# Side-chain edits in a nanobody modelled against a CdiI immunity protein

## The starting design

The starting design is a 121-residue nanobody (VHH), modelled on a mostly helical face of a CdiI immunity protein domain-containing protein from Actinomycetes. All structures and outcomes here come from computational prediction, and none has been tested experimentally. Residues are numbered sequentially along each chain, not by an antibody scheme.

Target sequence: MGVSSVALLDQWEQVIDFVEDSYHDNIDEYMYDLSVRDGIERRLARGAEPPWVAERLAELDARFRALLLPEPVRDDRPWWQAHIPAYAGADLAASLQVWYGVTVEVR

Starting nanobody sequence: QVQLQESGGGLVQPGGSLRLSCAASGRISKRGSMSWFRQAPGKEREFVAVAILLSGSIFYADSVQGRFTVSRDDAKNTVYLQMNSLKPEDTAVYYCAIHQGFNLDPEPDYWGQGTQVTVSS

Predicted structure:
Amino acid sequence: MGVSSVALLDQWEQVIDFVEDSYHDNIDEYMYDLSVRDGIERRLARGAEPPWVAERLAELDARFRALLLPEPVRDDRPWWQAHIPAYAGADLAASLQVWYGVTVEVR
Amino acid sequence: QVQLQESGGGLVQPGGSLRLSCAASGRISKRGSMSWFRQAPGKEREFVAVAILLSGSIFYADSVQGRFTVSRDDAKNTVYLQMNSLKPEDTAVYYCAIHQGFNLDPEPDYWGQGTQVTVSS
Repeated sequence: MGVSSVALLDQWEQVIDFVEDSYHDNIDEYMYDLSVRDGIERRLARGAEPPWVAERLAELDARFRALLLPEPVRDDRPWWQAHIPAYAGADLAASLQVWYGVTVEVR
Repeated sequence: QVQLQESGGGLVQPGGSLRLSCAASGRISKRGSMSWFRQAPGKEREFVAVAILLSGSIFYADSVQGRFTVSRDDAKNTVYLQMNSLKPEDTAVYYCAIHQGFNLDPEPDYWGQGTQVTVSS
């Protein structure tokens, strides 16, 4: 019963595009959007995906890592949740200040 | 609270066509998706197609690619499944479903009641 890996990778790319364009929603919606990456991780852990899936994911992950601050804000989550964007829209930036006490560039 | 109603199922000969409809009542997140699944007797429910509401992208299971087409009528909050070149193995109950967010790996948040499609001589 699974949606294709192409659809999940497309969704991950869309989240990355939103962050590249100064993600405008708040932290709750941001974390919900990041859950697509959790879904891809679970699929890969099941071991049934062709190699090109991991290859495409690595390309997308490299794009996303480049948008994040190098120091994590937490140590109990995967890297995509543990780091925050270096810049964001006003709503996410305000949320990050409230939750983590971190100021990021508003673009 | 979202409610889904499928329609358009029926009995058709091999090679025939059917068009299914799924009307949604209630709010669907713009980050959501509307999907078609099907379940043949004695088998697990399987993915057929998904329409990503924000991007407009549509993805199909390999078994139906090229034969089935999804379309949307946003004014009616309705998604359609045009099924062409039907085969006996397409016989199933077809379900409409909704995910309210980008992550499509978990089970959908809402399911319709299903509509029977039977492809038989």

In CDR3, Phe102 lies among the target's Gln11, Val15, Phe18 and Asp33, while Asp105 forms salt bridges with the target's Arg42, Arg43 and Arg46. Arg31 of CDR1 pairs with the target's Asp25 and Asp33. CDR2 rests along the target helix running from Val6 to Phe18, and framework residues cover the target's N-terminus.

Each candidate carries one edit to the working design, the best nanobody so far, and is compared with it.

## Candidate 1: F102D

F102D is predicted to be severely damaging. Phe102 in CDR3 fills a partly hydrophobic site by the target's Val15 and Phe18, and its backbone hydrogen-bonds to the target's Gln11. Aspartate yields no reliable pose, probably because it removes the ring and brings a negative charge near the target's Asp33.

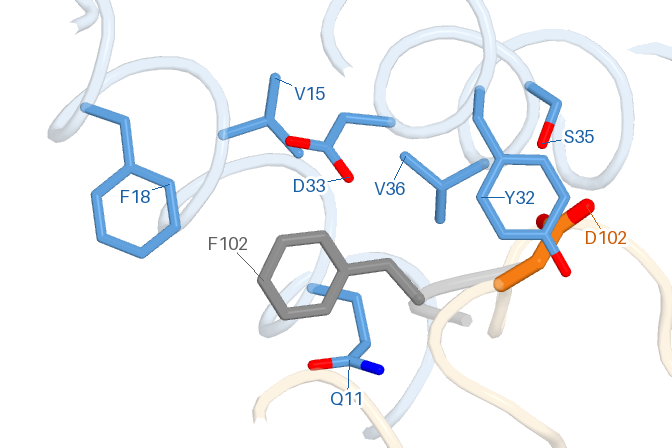
F102D laid onto the earlier pose, with the old side chain in gray, the new one in orange and target residues, including Val15, Phe18 and Asp33, in blue. Each close-up shows one of several predicted models, with close polar atoms joined by dashes; some don't hold up in repeat predictions, and the text doesn't count them.

## Candidate 2: F59W

Replacing Phe59 of CDR2 with tryptophan is predicted to be damaging. The phenyl ring lies against the target's Val6, Ala7 and Asp10, whereas the variant cannot be placed with confidence. The larger indole may fit this stretch of helix poorly.

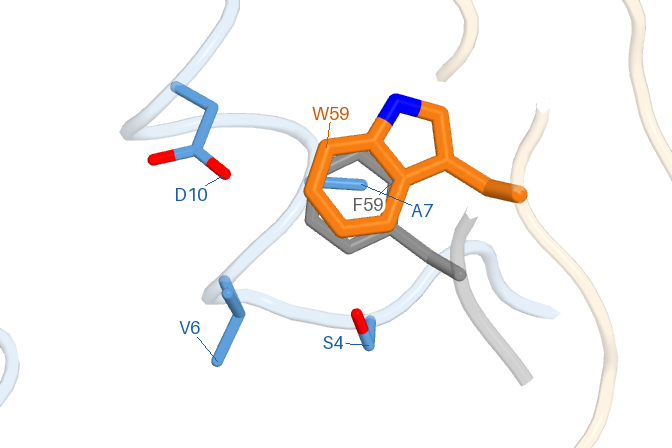
F59W with target residues Ser4, Val6, Ala7 and Asp10.

## Candidate 3: S55D

The prediction for S55D is severe damage. Ser55 in CDR2 only grazes the target's Asp10 and Gln14, yet aspartate leaves the pose uncertain. Repulsion from that Asp10 is a plausible cause: even a marginal position can be sensitive to charge.

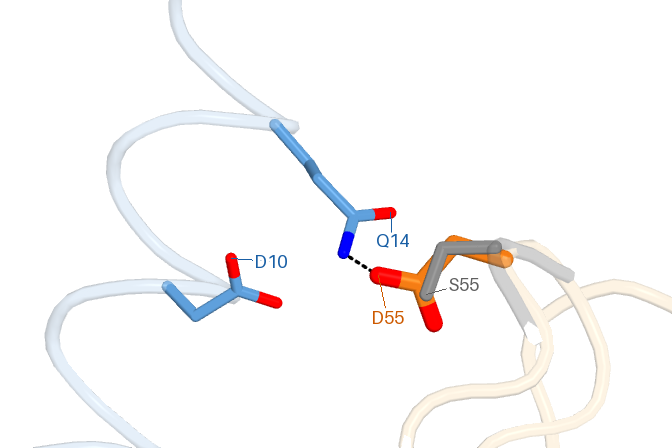
S55D beside the target's Asp10 and Gln14.

## Candidate 4: I52D

I52D is predicted to be damaging. Ile52 in CDR2 rests against the target's Gln11, and no dependable pose emerges with aspartate. The edit presumably trades useful nonpolar packing for a charge that is costly to bury.

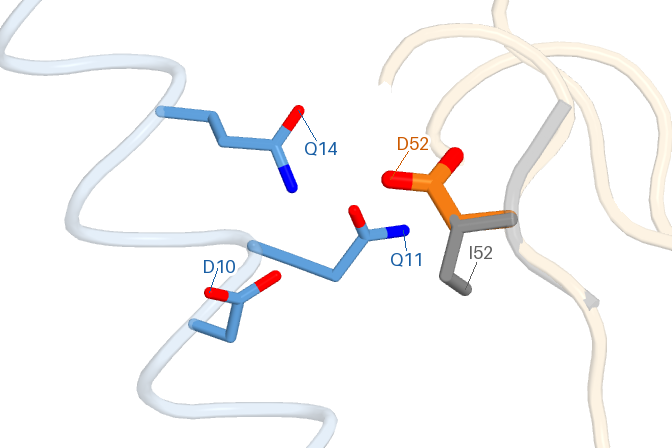
I52D laid onto the earlier pose, with the target's Asp10, Gln11 and Gln14.

## Candidate 5: R31A

Trimming Arg31 in CDR1 to alanine is predicted to be highly damaging. Arginine lies against the target's Asp33 and forms salt bridges with both it and Asp25. Alanine offers neither reach nor charge, which may be why no convincing pose is found.

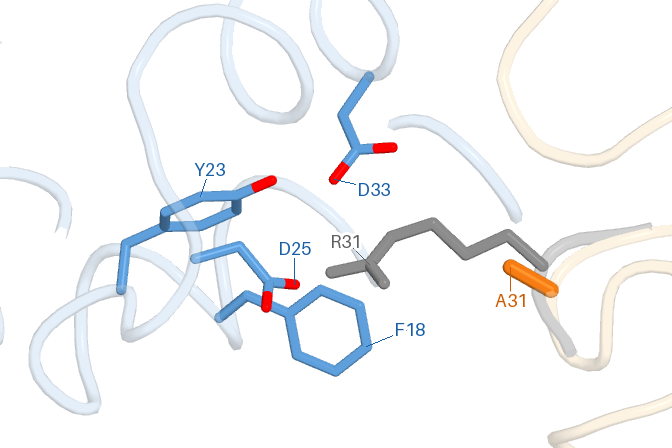
R31A laid onto the earlier pose, with the target's Asp25 and Asp33.

## Candidate 6: R31M

Methionine at position 31 is predicted to be severely damaging. It keeps much of arginine's length but cannot pair with the target's Asp25 and Asp33, and the pose is unreliable. A long side chain alone appears insufficient.

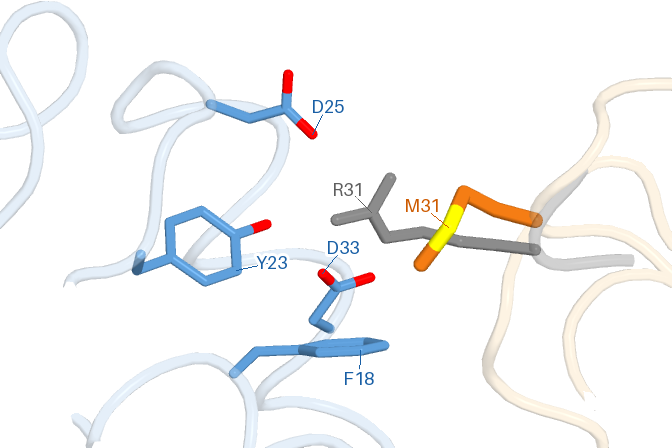
R31M with target residues Phe18, Tyr23, Asp25 and Asp33.

## Candidate 7: R31Y

R31Y is predicted to be tolerated, with no real gain. The salt bridges to the target's Asp25 and Asp33 disappear, and Tyr31 merely brushes the target's Gln11 as the nanobody shifts.

Ser55 now hydrogen-bonds to the target's Asp10 and meets Gln14, and Ile52 reaches the target's Ala7. Phe47 and Phe59 lose some packing, and Phe102 loses its backbone hydrogen bond. The new arrangement seems to compensate for the missing arginine, but the working design remains the starting sequence.

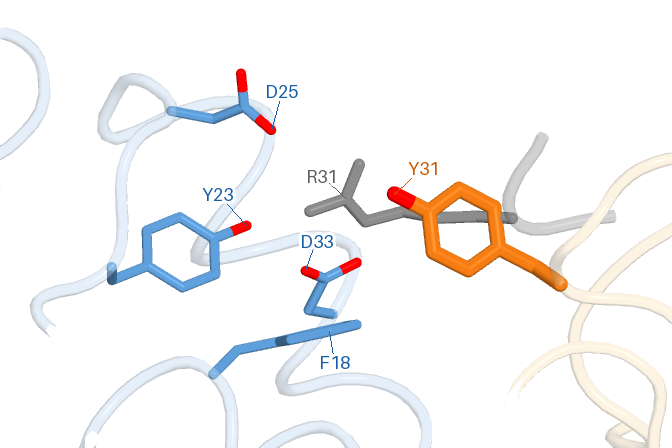
R31Y with the target's Phe18, Tyr23, Asp25 and Asp33.

## Candidate 8: S29R

S29R is predicted to be strongly advantageous. Ser29 in CDR1 has no consistent partner, whereas arginine forms a salt bridge with the target's Glu29, plausibly exploiting an unused charge on this acidic patch. Phe47 also gains contact with the target's Ser4, and Phe102 with the target's Gln14. The edit enters the working design.

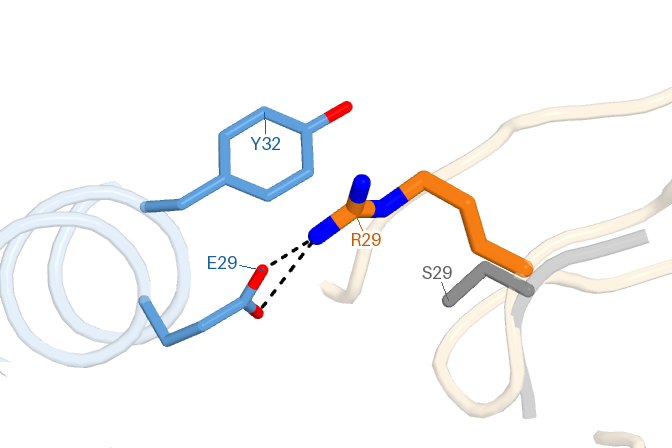
S29R near the target's Glu29 and Tyr32.

## Candidate 9: N103D

N103D in CDR3 is predicted to be advantageous. Asn103 sits against the target's Ser35 and Val36 and hydrogen-bonds to the Ser35 backbone. The similarly shaped aspartate keeps the packing and exchanges that bond for a salt bridge with the target's Arg42. A negative charge appears to suit this basic region, and the edit is carried forward.

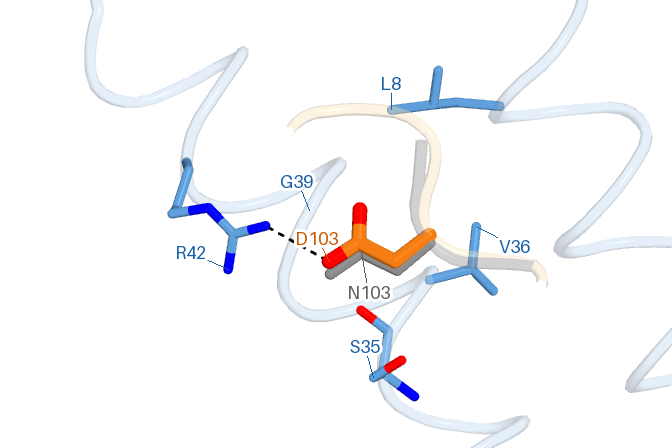
N103D with target residues Ser35, Val36 and Arg42.

## Candidate 10: M34L

M34L is predicted to be neutral. Neither methionine nor leucine at this CDR1 position contacts the target consistently, so the conservative exchange probably leaves the interface alone. The working design keeps Met34.

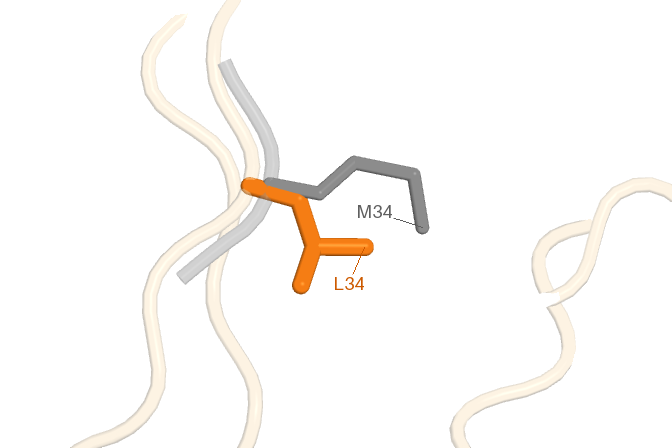
M34L, with no target residue close enough to be drawn.

## Candidate 11: I52R

Arginine in place of Ile52 is predicted to be severely damaging. Isoleucine's packing against the target's Gln11 gives way to an uncertain pose. Since both charges fare badly here, the position seems to prefer a compact nonpolar side chain.

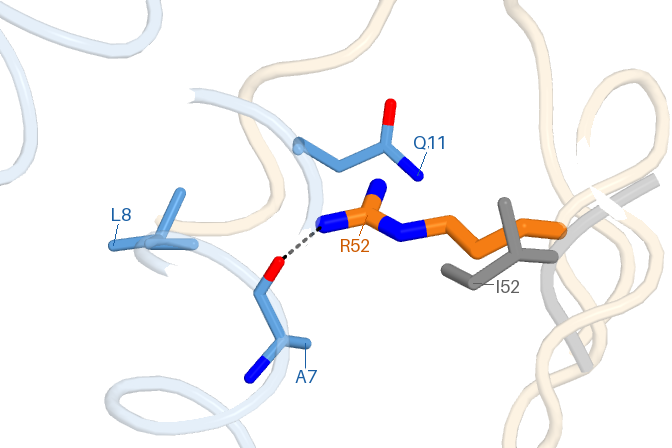
I52R with the target's Ala7, Leu8 and Gln11.

## Candidate 12: F59G

Severe damage is predicted for F59G. Glycine removes the ring that covers the target's Val6, Ala7 and Asp10, and no reliable pose remains. Lost packing is the likely cause, perhaps compounded by a more flexible backbone.

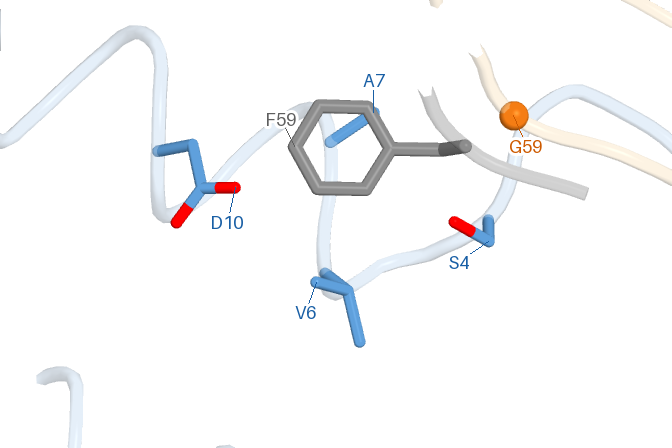
F59G with target residues Val6, Ala7 and Asp10.

## Candidate 13: F59W

In the working design with Arg29 and Asp103, F59W is predicted to be severely damaging. This time tryptophan is placed against the same target residues as phenylalanine, Val6, Ala7 and Asp10, but the nanobody's Val50 loses the target's Val3. The extra bulk may disturb neighboring packing. With glycine also unfavorable, phenylalanine appears well sized for the site.

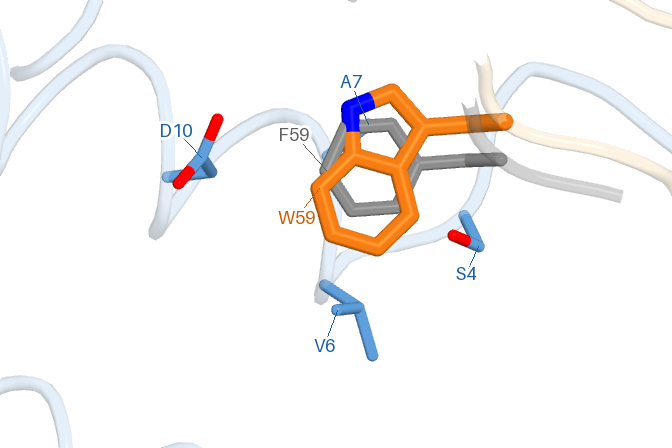
F59W beside the target's Ser4, Val6, Ala7 and Asp10.

## Candidate 14: R29S

Reverting Arg29 to serine is predicted to be tolerated. The salt bridge with the target's Glu29 vanishes and serine has no steady partner, yet the design fares about the same. Arginine's earlier benefit thus seems to depend on context and may matter less once Asp103 is present. The working design retains Arg29.

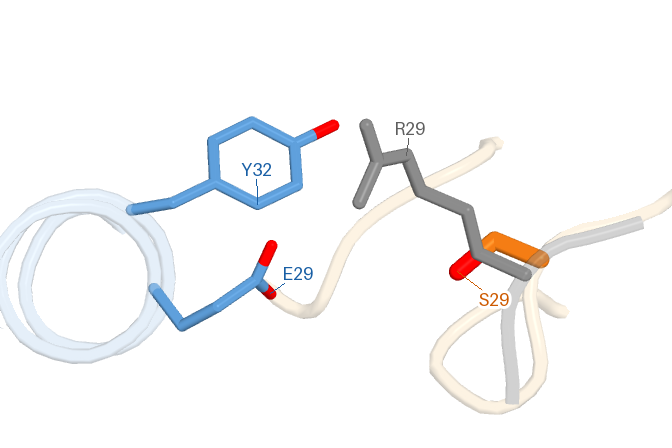
R29S near the target's Glu29 and Tyr32.

## Candidate 15: R31M

On the current working design, R31M is predicted to be highly damaging. Arg31 here hydrogen-bonds to the target's Tyr23 as well as pairing with Asp25 and Asp33. Methionine instead lies against the target's Tyr32, Asp33 and Val36 in a shifted pose.

The nanobody's Lys30 gains salt bridges with the target's Glu29 and Asp33, and Arg29 hydrogen-bonds to the target's Tyr32. However, Phe47, Val50 and Phe59 lose the target's Gly2, Val3 and Asp10, respectively. Unlike the shift with tyrosine, this one apparently fails to compensate.

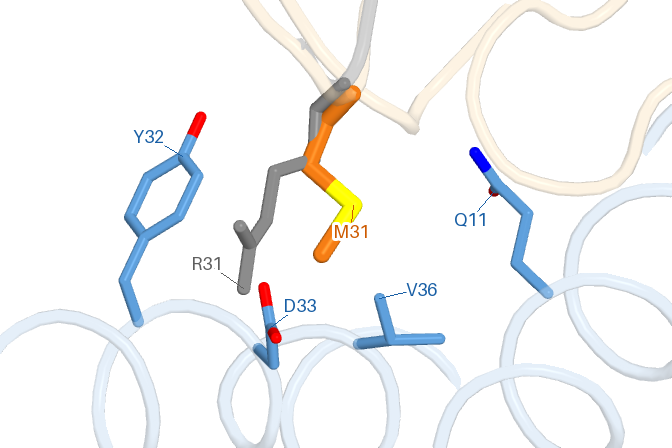
R31M, with the old binder laid onto the new pose, and the target's Tyr32, Asp33 and Val36.

## Candidate 16: P106G

P106G in CDR3 is predicted to be advantageous. Both proline and glycine make only glancing contact with the target's Arg42, so the benefit is probably indirect. Leu54, Leu104 and Asp105 gain packing against the target's Gln14, Gln11 and Leu8, respectively. Removing proline's backbone constraint may let the loop settle more closely. Gly106 joins the working design.

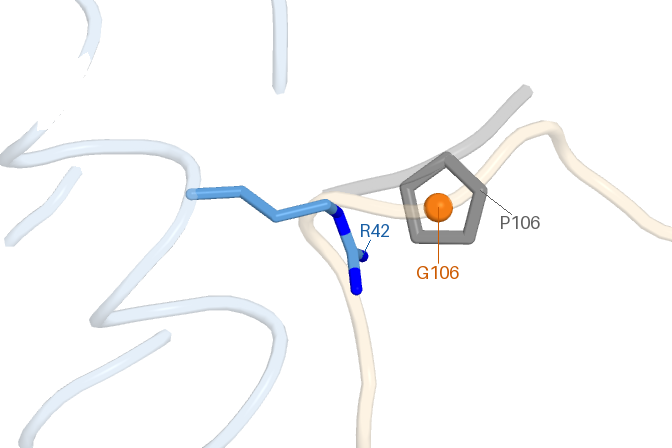
P106G beside the target's Arg42.

## Candidate 17: V50M

For V50M in CDR2, the predicted effect is severely damaging. Methionine touches the target's Val3, as valine does, but Phe47, Leu54 and Asp103 lose the target's Ser4, Gln14 and Val36, respectively. The longer side chain may prop the surfaces apart.

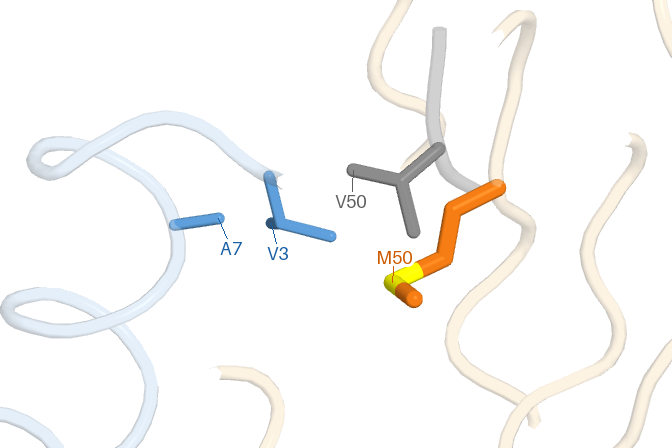
V50M with target residues Val3 and Ala7.

## Candidate 18: G101I

G101I in CDR3 is predicted to be strongly damaging. Isoleucine packs against the target's Tyr32, which glycine hardly reaches. Meanwhile Phe102 loses the target's Gln14 and Val36, and Leu54 also loses that Gln14. A branched residue may distort the loop and unseat Phe102, outweighing the added contact.

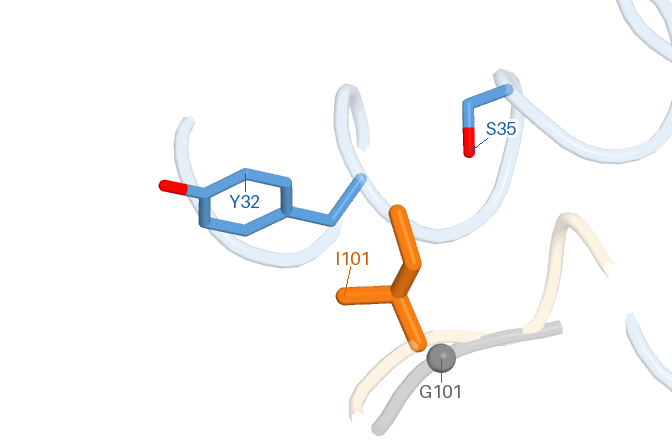
G101I near the target's Tyr32 and Ser35.

## The final design

The best design overall is candidate 16, which combines S29R, N103D and P106G. It is predicted to be far better than the start, and its interface is modelled with confidence.

Final nanobody sequence: QVQLQESGGGLVQPGGSLRLSCAASGRIRKRGSMSWFRQAPGKEREFVAVAILLSGSIFYADSVQGRFTVSRDDAKNTVYLQMNSLKPEDTAVYYCAIHQGFDLDGEPDYWGQGTQVTVSS

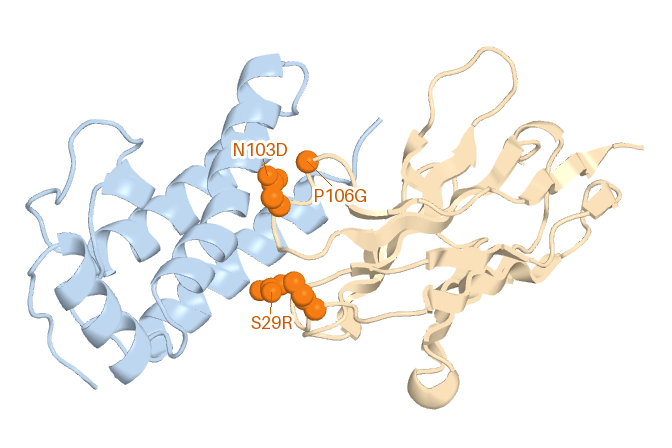
The whole final complex, with the target in pale blue, the nanobody in pale orange and the side chains that differ from the start as orange spheres.

## What the predictions favor for this target

The predictions favor closely fitted nonpolar packing with complementary charges beside it. Phe102 supplies a ring for the site around the target's Val15, Phe18 and Val36, and Phe59 covers the target's Val6 and Ala7. Compact Val50 and Ile52 suit the target's Val3 and Gln11. Phe47, Leu54 and Leu104 extend this packing, although no alternatives are examined there.

The target's acidic patch at Asp25 and Asp33 favors arginine at nanobody position 31, where tyrosine is tolerated with a shifted pose but alanine and methionine are not. Arg29 adds a context-dependent benefit opposite the target's Glu29. The target's basic patch is met by aspartates, with Asp103 pairing with Arg42, and Asp105 with Arg42, Arg43 and Arg46. Glycine is favored at CDR3 positions 101 and 106, probably because it helps the loop seat itself.

The changes to avoid in the nanobody are negative charge at 55 or 102, either charge at 52, loss of the ring at 59, and added bulk at 50, 59 or 101. A new contact is of little predicted value when it comes at the expense of packing elsewhere.